Our target was a Kazal-like domain-containing protein from Neopterygii, and the sequence shown may be just one domain of it.

Target: MWNFTQLTFVLLSVAVLARGASLPDGTTEADCSQYSMPMCPRNYEPVCGSDGTSYSNECMLCFENMEQKSDVHIRRKGEC

The binder was an antibody Fv, numbered sequentially along each chain.

Starting design: VH: QITLKESGPTLVKPTQTLTLTCTFSGFSSPISLISASWIRQPPGKALEWLASINWENEKYYNPSLKSRLTVTKDTSKNQVVLTMTNMDPVDTATYYCAREFNYFPRYWGQGTLVTVSS VL: DIQMTQSPSSLSTSVGDRVTITCRASQDIDISVAWYQQKPGKAPKLLIYDARVLVSGVASRFSGSGSGTDFTFTISSLQPEDVATYFCQQAYDPRATFGQGTKLEIK

The site on the target took in a loop from Met37 to Pro46, a strand around Tyr55, and a helical stretch from Met60 to Gln68, along with a few neighboring residues. All structures and binding effects here were predicted by computation, and none was measured experimentally. Each design was built on the best one so far, the baseline, and compared with it.

## Design 1: VL S32F

VL S32F, in CDR-L1, was predicted to stabilize the complex greatly. The starting Fv could not be placed reliably on the target, whereas this one docked with VL Phe32 against the target's Arg42. An aromatic ring offers arginine a broad surface that serine lacks, which probably helped. This became the baseline.

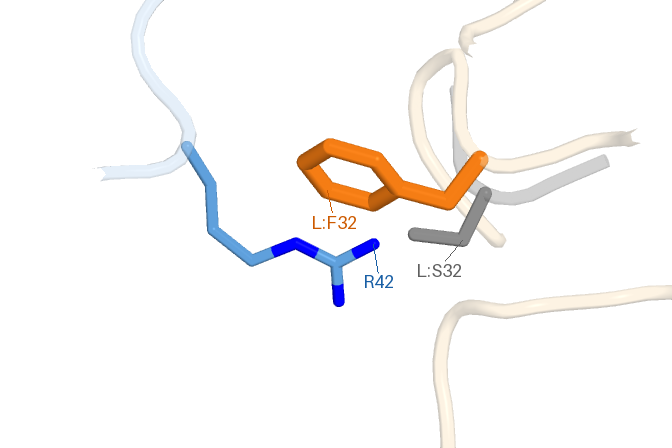
VL S32F is shown with the old side chain in gray, the new one in orange and the target's Arg42 in blue. Throughout, dashed lines are the polar contacts of just the one model drawn; the description keeps to bonds found in a majority of the models.

## Design 2: VL Y49F

With the framework change VL Y49F, predicted affinity was far lower. VL Tyr49 had rested against the target's Ser56 and Met60, and the variant had no dependable binding mode. Only a hydroxyl was removed, which suggested that a polar interaction mattered here. Tyrosine stayed.

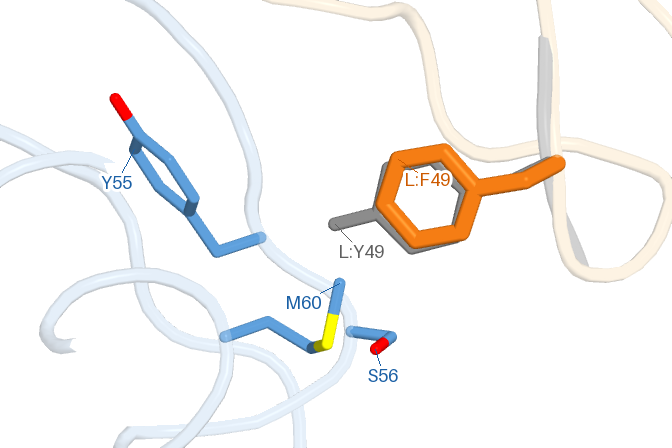
VL Y49F is laid onto the earlier design's pose, beside the target's Tyr55, Ser56 and Met60.

## Design 3: VH Y103I

VH Y103I, in CDR-H3, was computed to be about neutral. Tyrosine had leaned on the target's Met39, while isoleucine only grazed its Arg42. VH Asn102 also left that methionine, and VL Asp50 lost its hydrogen bond to target Ser56. The contacts did not explain why these losses cost so little, and the baseline stood.

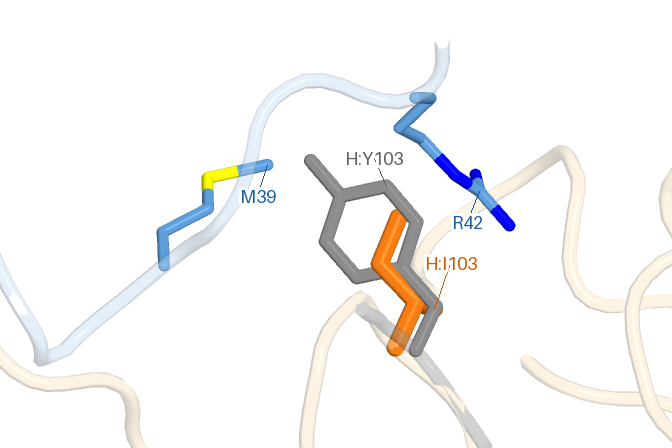
VH Y103I appears with the target's Met39 and Arg42.

## Design 4: VH S28L

VH S28L, in CDR-H1, left predicted affinity essentially unchanged. Serine had touched the target's Met66 and hydrogen-bonded to its backbone. Leucine gave up that bond but packed against target Met66 and Lys69, while VH Phe27 settled onto target Glu67. The added packing may have offset the missing bond. The change was not kept.

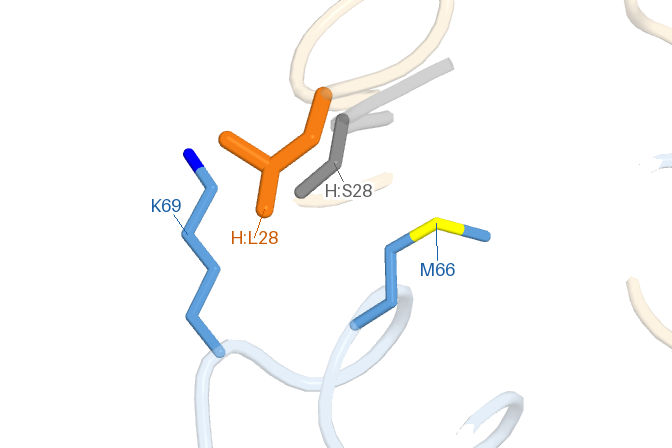
VH S28L is drawn beside the target's Met66 and Lys69.

## Design 5: VH F27R and VL F32D

Together, VH F27R and VL F32D were predicted to destabilize the complex severely. VH Phe27, in CDR-H1, had only brushed the target's Glu67, and VL Phe32 had lain against its Arg42. Afterward the Fv could not be positioned with confidence, although each new charge was opposite to that of the nearby target residue. Losing the VL ring was a plausible cause, given Design 1, but neither change was tested alone. Both were dropped.

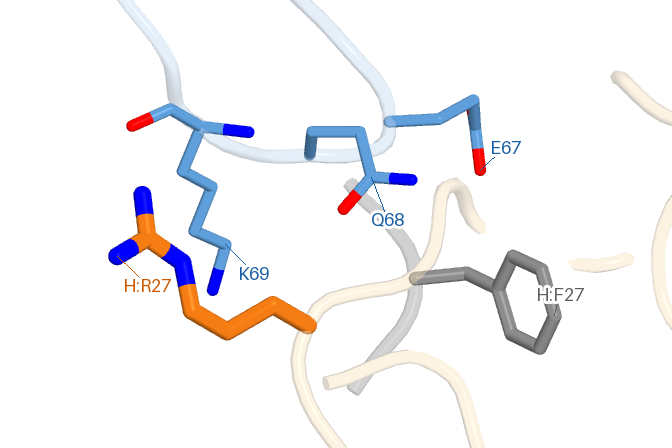
VH F27R is overlaid on the earlier design's pose, near the target's Glu67, Gln68 and Lys69.

## Design 6: VH W55T

VH W55T, in CDR-H2, was computed to be unfavorable. Tryptophan had covered the target's Pro38 and Met39, which the small threonine scarcely reached. VH Asn102 also shifted onto target Arg42, giving up its packing with target Met39 and Cys40 and its hydrogen bond to that cysteine's backbone. This nonpolar patch appeared to need a larger partner, and tryptophan was retained.

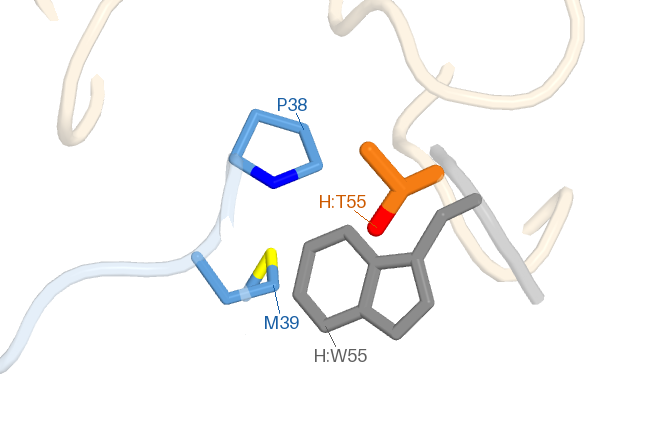
VH W55T is shown against the target's Pro38 and Met39.

## Design 7: VH W55M

Predicted affinity was also lower with VH W55M. Methionine, like tryptophan, packed against both Pro38 and Met39 of the target, yet VH Asn102 made the same shift and lost the same contacts. Reaching the patch was apparently not enough, perhaps because a flexible chain could not stand in for a broad, rigid ring. The baseline held.

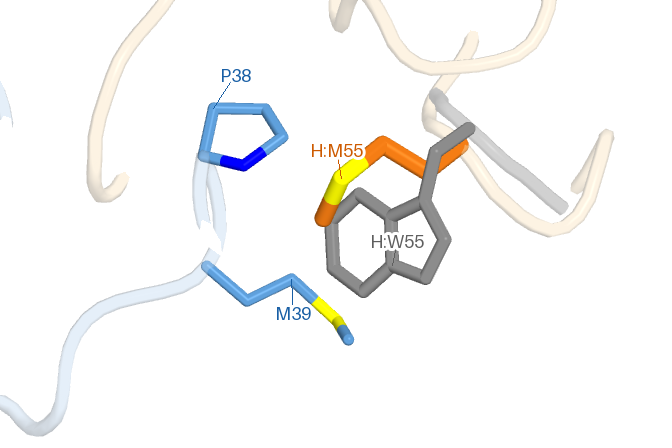
VH W55M appears beside the target's Pro38 and Met39.

## Design 8: VH W55L

VH W55L was likewise predicted to destabilize the complex. Leucine kept contact with the target's Met39 but not its Pro38, and VH Asn102 again moved from target Met39 and Cys40 to Arg42. Since all three replacements shared that shift, tryptophan may have both covered the patch and helped seat CDR-H3 against the target loop. It stayed in place.

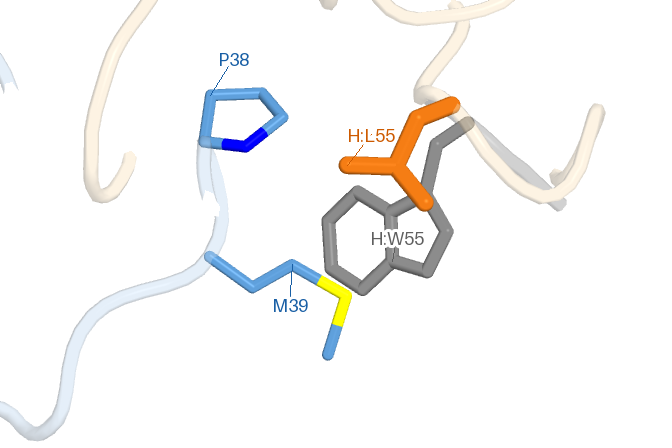
VH W55L is drawn with the target's Pro38 and Met39.

## Design 9: VH F27N

VH F27N made no appreciable difference to predicted affinity. Phenylalanine and asparagine both merely skimmed the target's Glu67, so the ring probably contributed little in this baseline. Elsewhere, VH Ile2 lost its packing with that glutamate, VH Asn102 its packing with target Cys40, and VL Asp50 its hydrogen bond to target Ser56, all without evident cost. The change was set aside.

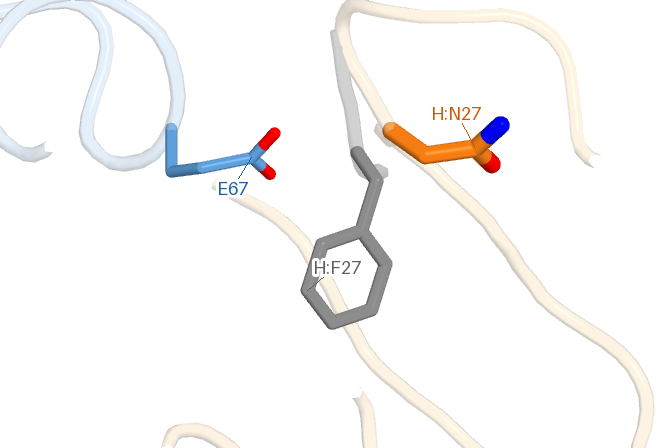
VH F27N is shown near the target's Glu67.

## Design 10: VH Y107N

VH Y107N, in CDR-H3, was computed to be roughly neutral. Tyrosine had lain against the target's Glu67 and hydrogen-bonded to its Gln68, while asparagine hardly reached the glutamate. VH Ile2 also lost contact there, and VH Ser28 lost its packing and hydrogen bond with target Met66. These interactions at the end of the helix may have been worth little, since water can satisfy exposed polar groups too. The baseline was unchanged.

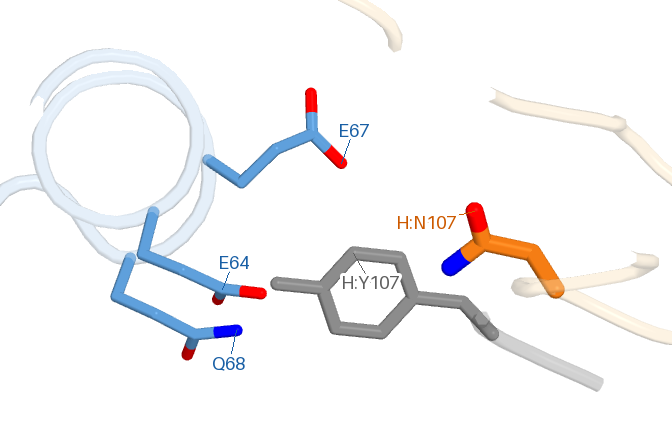
VH Y107N appears with the target's Glu64, Glu67 and Gln68.

## Design 11: VH F101L

With VH F101L, also in CDR-H3, predicted affinity stayed about level. Leucine sat against the target's Met60 and Phe63, as phenylalanine had. VH Tyr107 gained contact with target Phe63, and VL Asp50 lost its hydrogen bond to target Ser56. A sizable aliphatic side chain seemed to serve this hydrophobic helix face about as well as a ring, but the change was not carried forward.

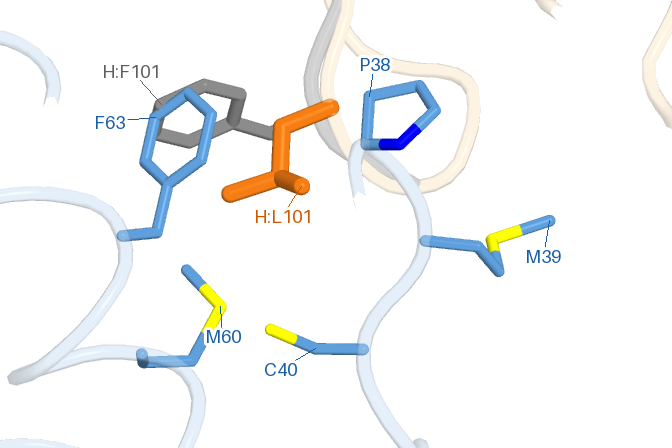
VH F101L is shown with the old binder laid onto the new pose, among the target's Pro38, Met39, Cys40, Met60 and Phe63.

## Design 12: VL V53F

VL V53F, in CDR-L2, was computed to be highly favorable. Valine had reached only the target's Tyr55 and Ser56. Phenylalanine kept those contacts and extended to target Tyr44, Pro46, Ser54 and Glu79, while VL Arg52 gained a hydrogen bond to target Tyr44. The larger ring probably filled space that valine had left open between the target's strand and loop. This became the new baseline.

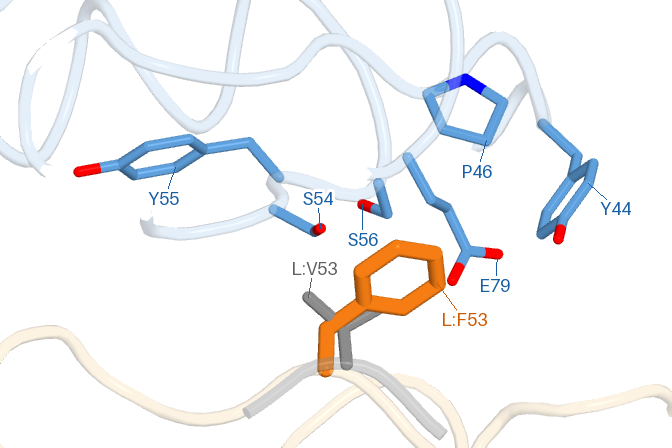
VL V53F is drawn among the target's Tyr44, Pro46, Ser54, Tyr55, Ser56 and Glu79.

## Design 13: VL F32Y

VL F32Y was predicted to destabilize the complex. Either ring lay against the target's Arg42, and the only contact lost was the packing of VL Asp50 with target Ser56. The added hydroxyl may have been awkward to accommodate, though the contacts gave no clear explanation. Phenylalanine was kept.

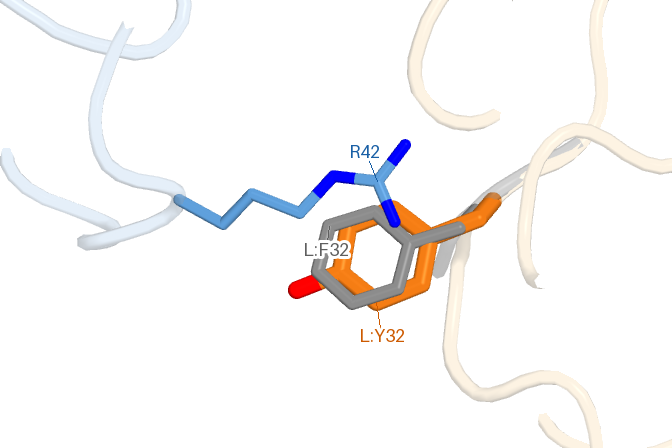
VL F32Y appears beside the target's Arg42.

## Design 14: VH W55L and VL R52M

When VH W55L was paired with VL R52M, predicted affinity was lower. Leucine again held the target's Met39 and lost its Pro38. In CDR-L2, VL Arg52 had made a hydrogen bond to target Tyr44 and a salt bridge with target Glu79, and the uncharged methionine only brushed them. VH Phe101 and Tyr103 also came away from target Met39, and VH Asn102 stopped packing against target Cys40. Because VH W55L had been unfavorable alone, the cost of losing the arginine remained uncertain. Neither change was kept.

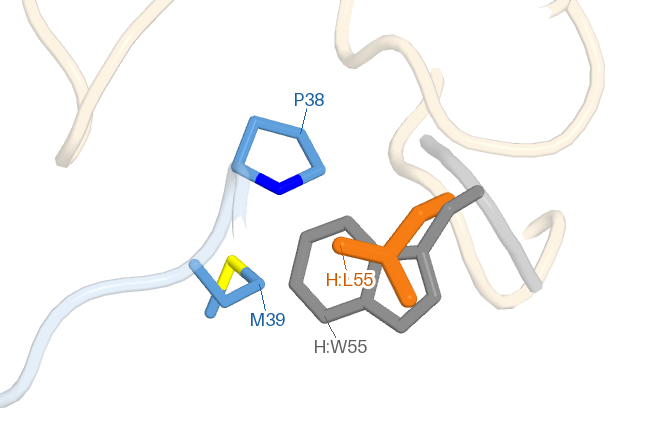
VH W55L is shown next to the target's Pro38 and Met39.

## Design 15: VH S29L and VH Y107S

The combination of VH S29L and VH Y107S was computed to be favorable. In CDR-H1, VH Ser29 had scarcely met the target's Met66, whereas leucine packed against both its Met37 and Met66. VH Phe27 also gained packing with target Glu67. Meanwhile, VH Ser107 made no lasting contact, giving up tyrosine's interactions with target Glu67 and Gln68. Leucine suits a methionine surface, and Design 10 had suggested that the tyrosine was dispensable, but neither change was isolated, so the credit went to the pair. Both entered the baseline.

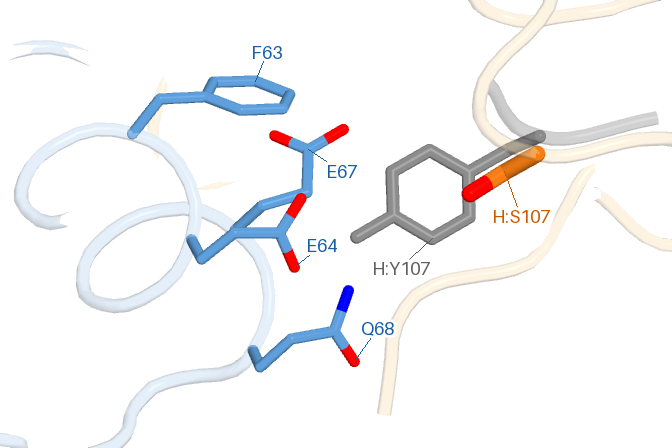
VH Y107S is drawn with the target's Phe63, Glu64, Glu67 and Gln68.

## Design 16: VH F101S

VH F101S was predicted to destabilize the complex sharply. In this baseline, phenylalanine had spanned Met37, Met39 and Cys40 in the target's loop and Met60 and Phe63 in its helix. Serine kept only target Phe63. New contacts formed from VH Arg106 and Ser107 to target Glu67 and from the VL Ser56 backbone to target Gln68, while VH Phe27 and Ser28 let go of target Glu67 and Met66, respectively. Since leucine had been tolerated earlier, the likely problem was the loss of hydrophobic bulk. Phenylalanine stayed.

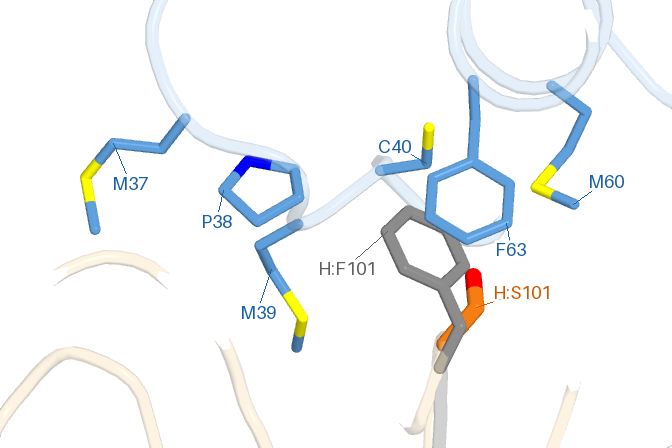
VH F101S appears among the target's Met37, Pro38, Met39, Cys40, Met60 and Phe63.

## What the predictions favored

The best overall was Design 15, which carried VL S32F, VL V53F, VH S29L and VH Y107S. Its interface was modelled with confidence, and its predicted affinity was far higher than that of the start.

Final design: VH: QITLKESGPTLVKPTQTLTLTCTFSGFSLPISLISASWIRQPPGKALEWLASINWENEKYYNPSLKSRLTVTKDTSKNQVVLTMTNMDPVDTATYYCAREFNYFPRSWGQGTLVTVSS VL: DIQMTQSPSSLSTSVGDRVTITCRASQDIDIFVAWYQQKPGKAPKLLIYDARFLVSGVASRFSGSGSGTDFTFTISSLQPEDVATYFCQQAYDPRATFGQGTKLEIK

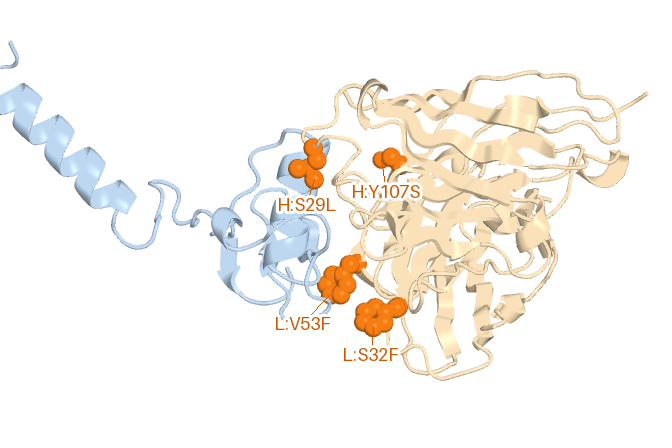
The whole final complex is shown with the target in pale blue, the binder in pale orange and the side chains that differ from the start as orange spheres.

Against this target, the predictions favored large hydrophobic side chains at a few key positions. In VL, those were Phe32 against the target's Arg42 and Phe53 across the surface around its Tyr44 and Tyr55. In VH, they were Trp55 over target Pro38 and Met39, and a bulky nonpolar residue at position 101 against target Met60 and Phe63. VH Leu29, against target Met37 and Met66, was favored in combination with VH Ser107.

Among the polar contacts, the strongest case was for VL Tyr49, which hydrogen-bonded to the backbone of target Ser56 in the final model. The bond from VH Asn102 to the backbone of target Cys40 also looked worth preserving. Salt bridges joined VH Arg99, VH Arg106 and VL Arg52 to target Glu67, Glu64 and Glu79, respectively, though none was tested alone. VH positions 27, 28, 103 and 107 each tolerated the one change tried there in isolation.

The predictions argued against a small polar residue at VH 101, the smaller substitutes for tryptophan tried at VH 55, and swapping the rings at VH 27 and VL 32 together for charges. They also distinguished between near-identical rings, favoring tyrosine with its hydroxyl at VL 49 and plain phenylalanine at VL 32.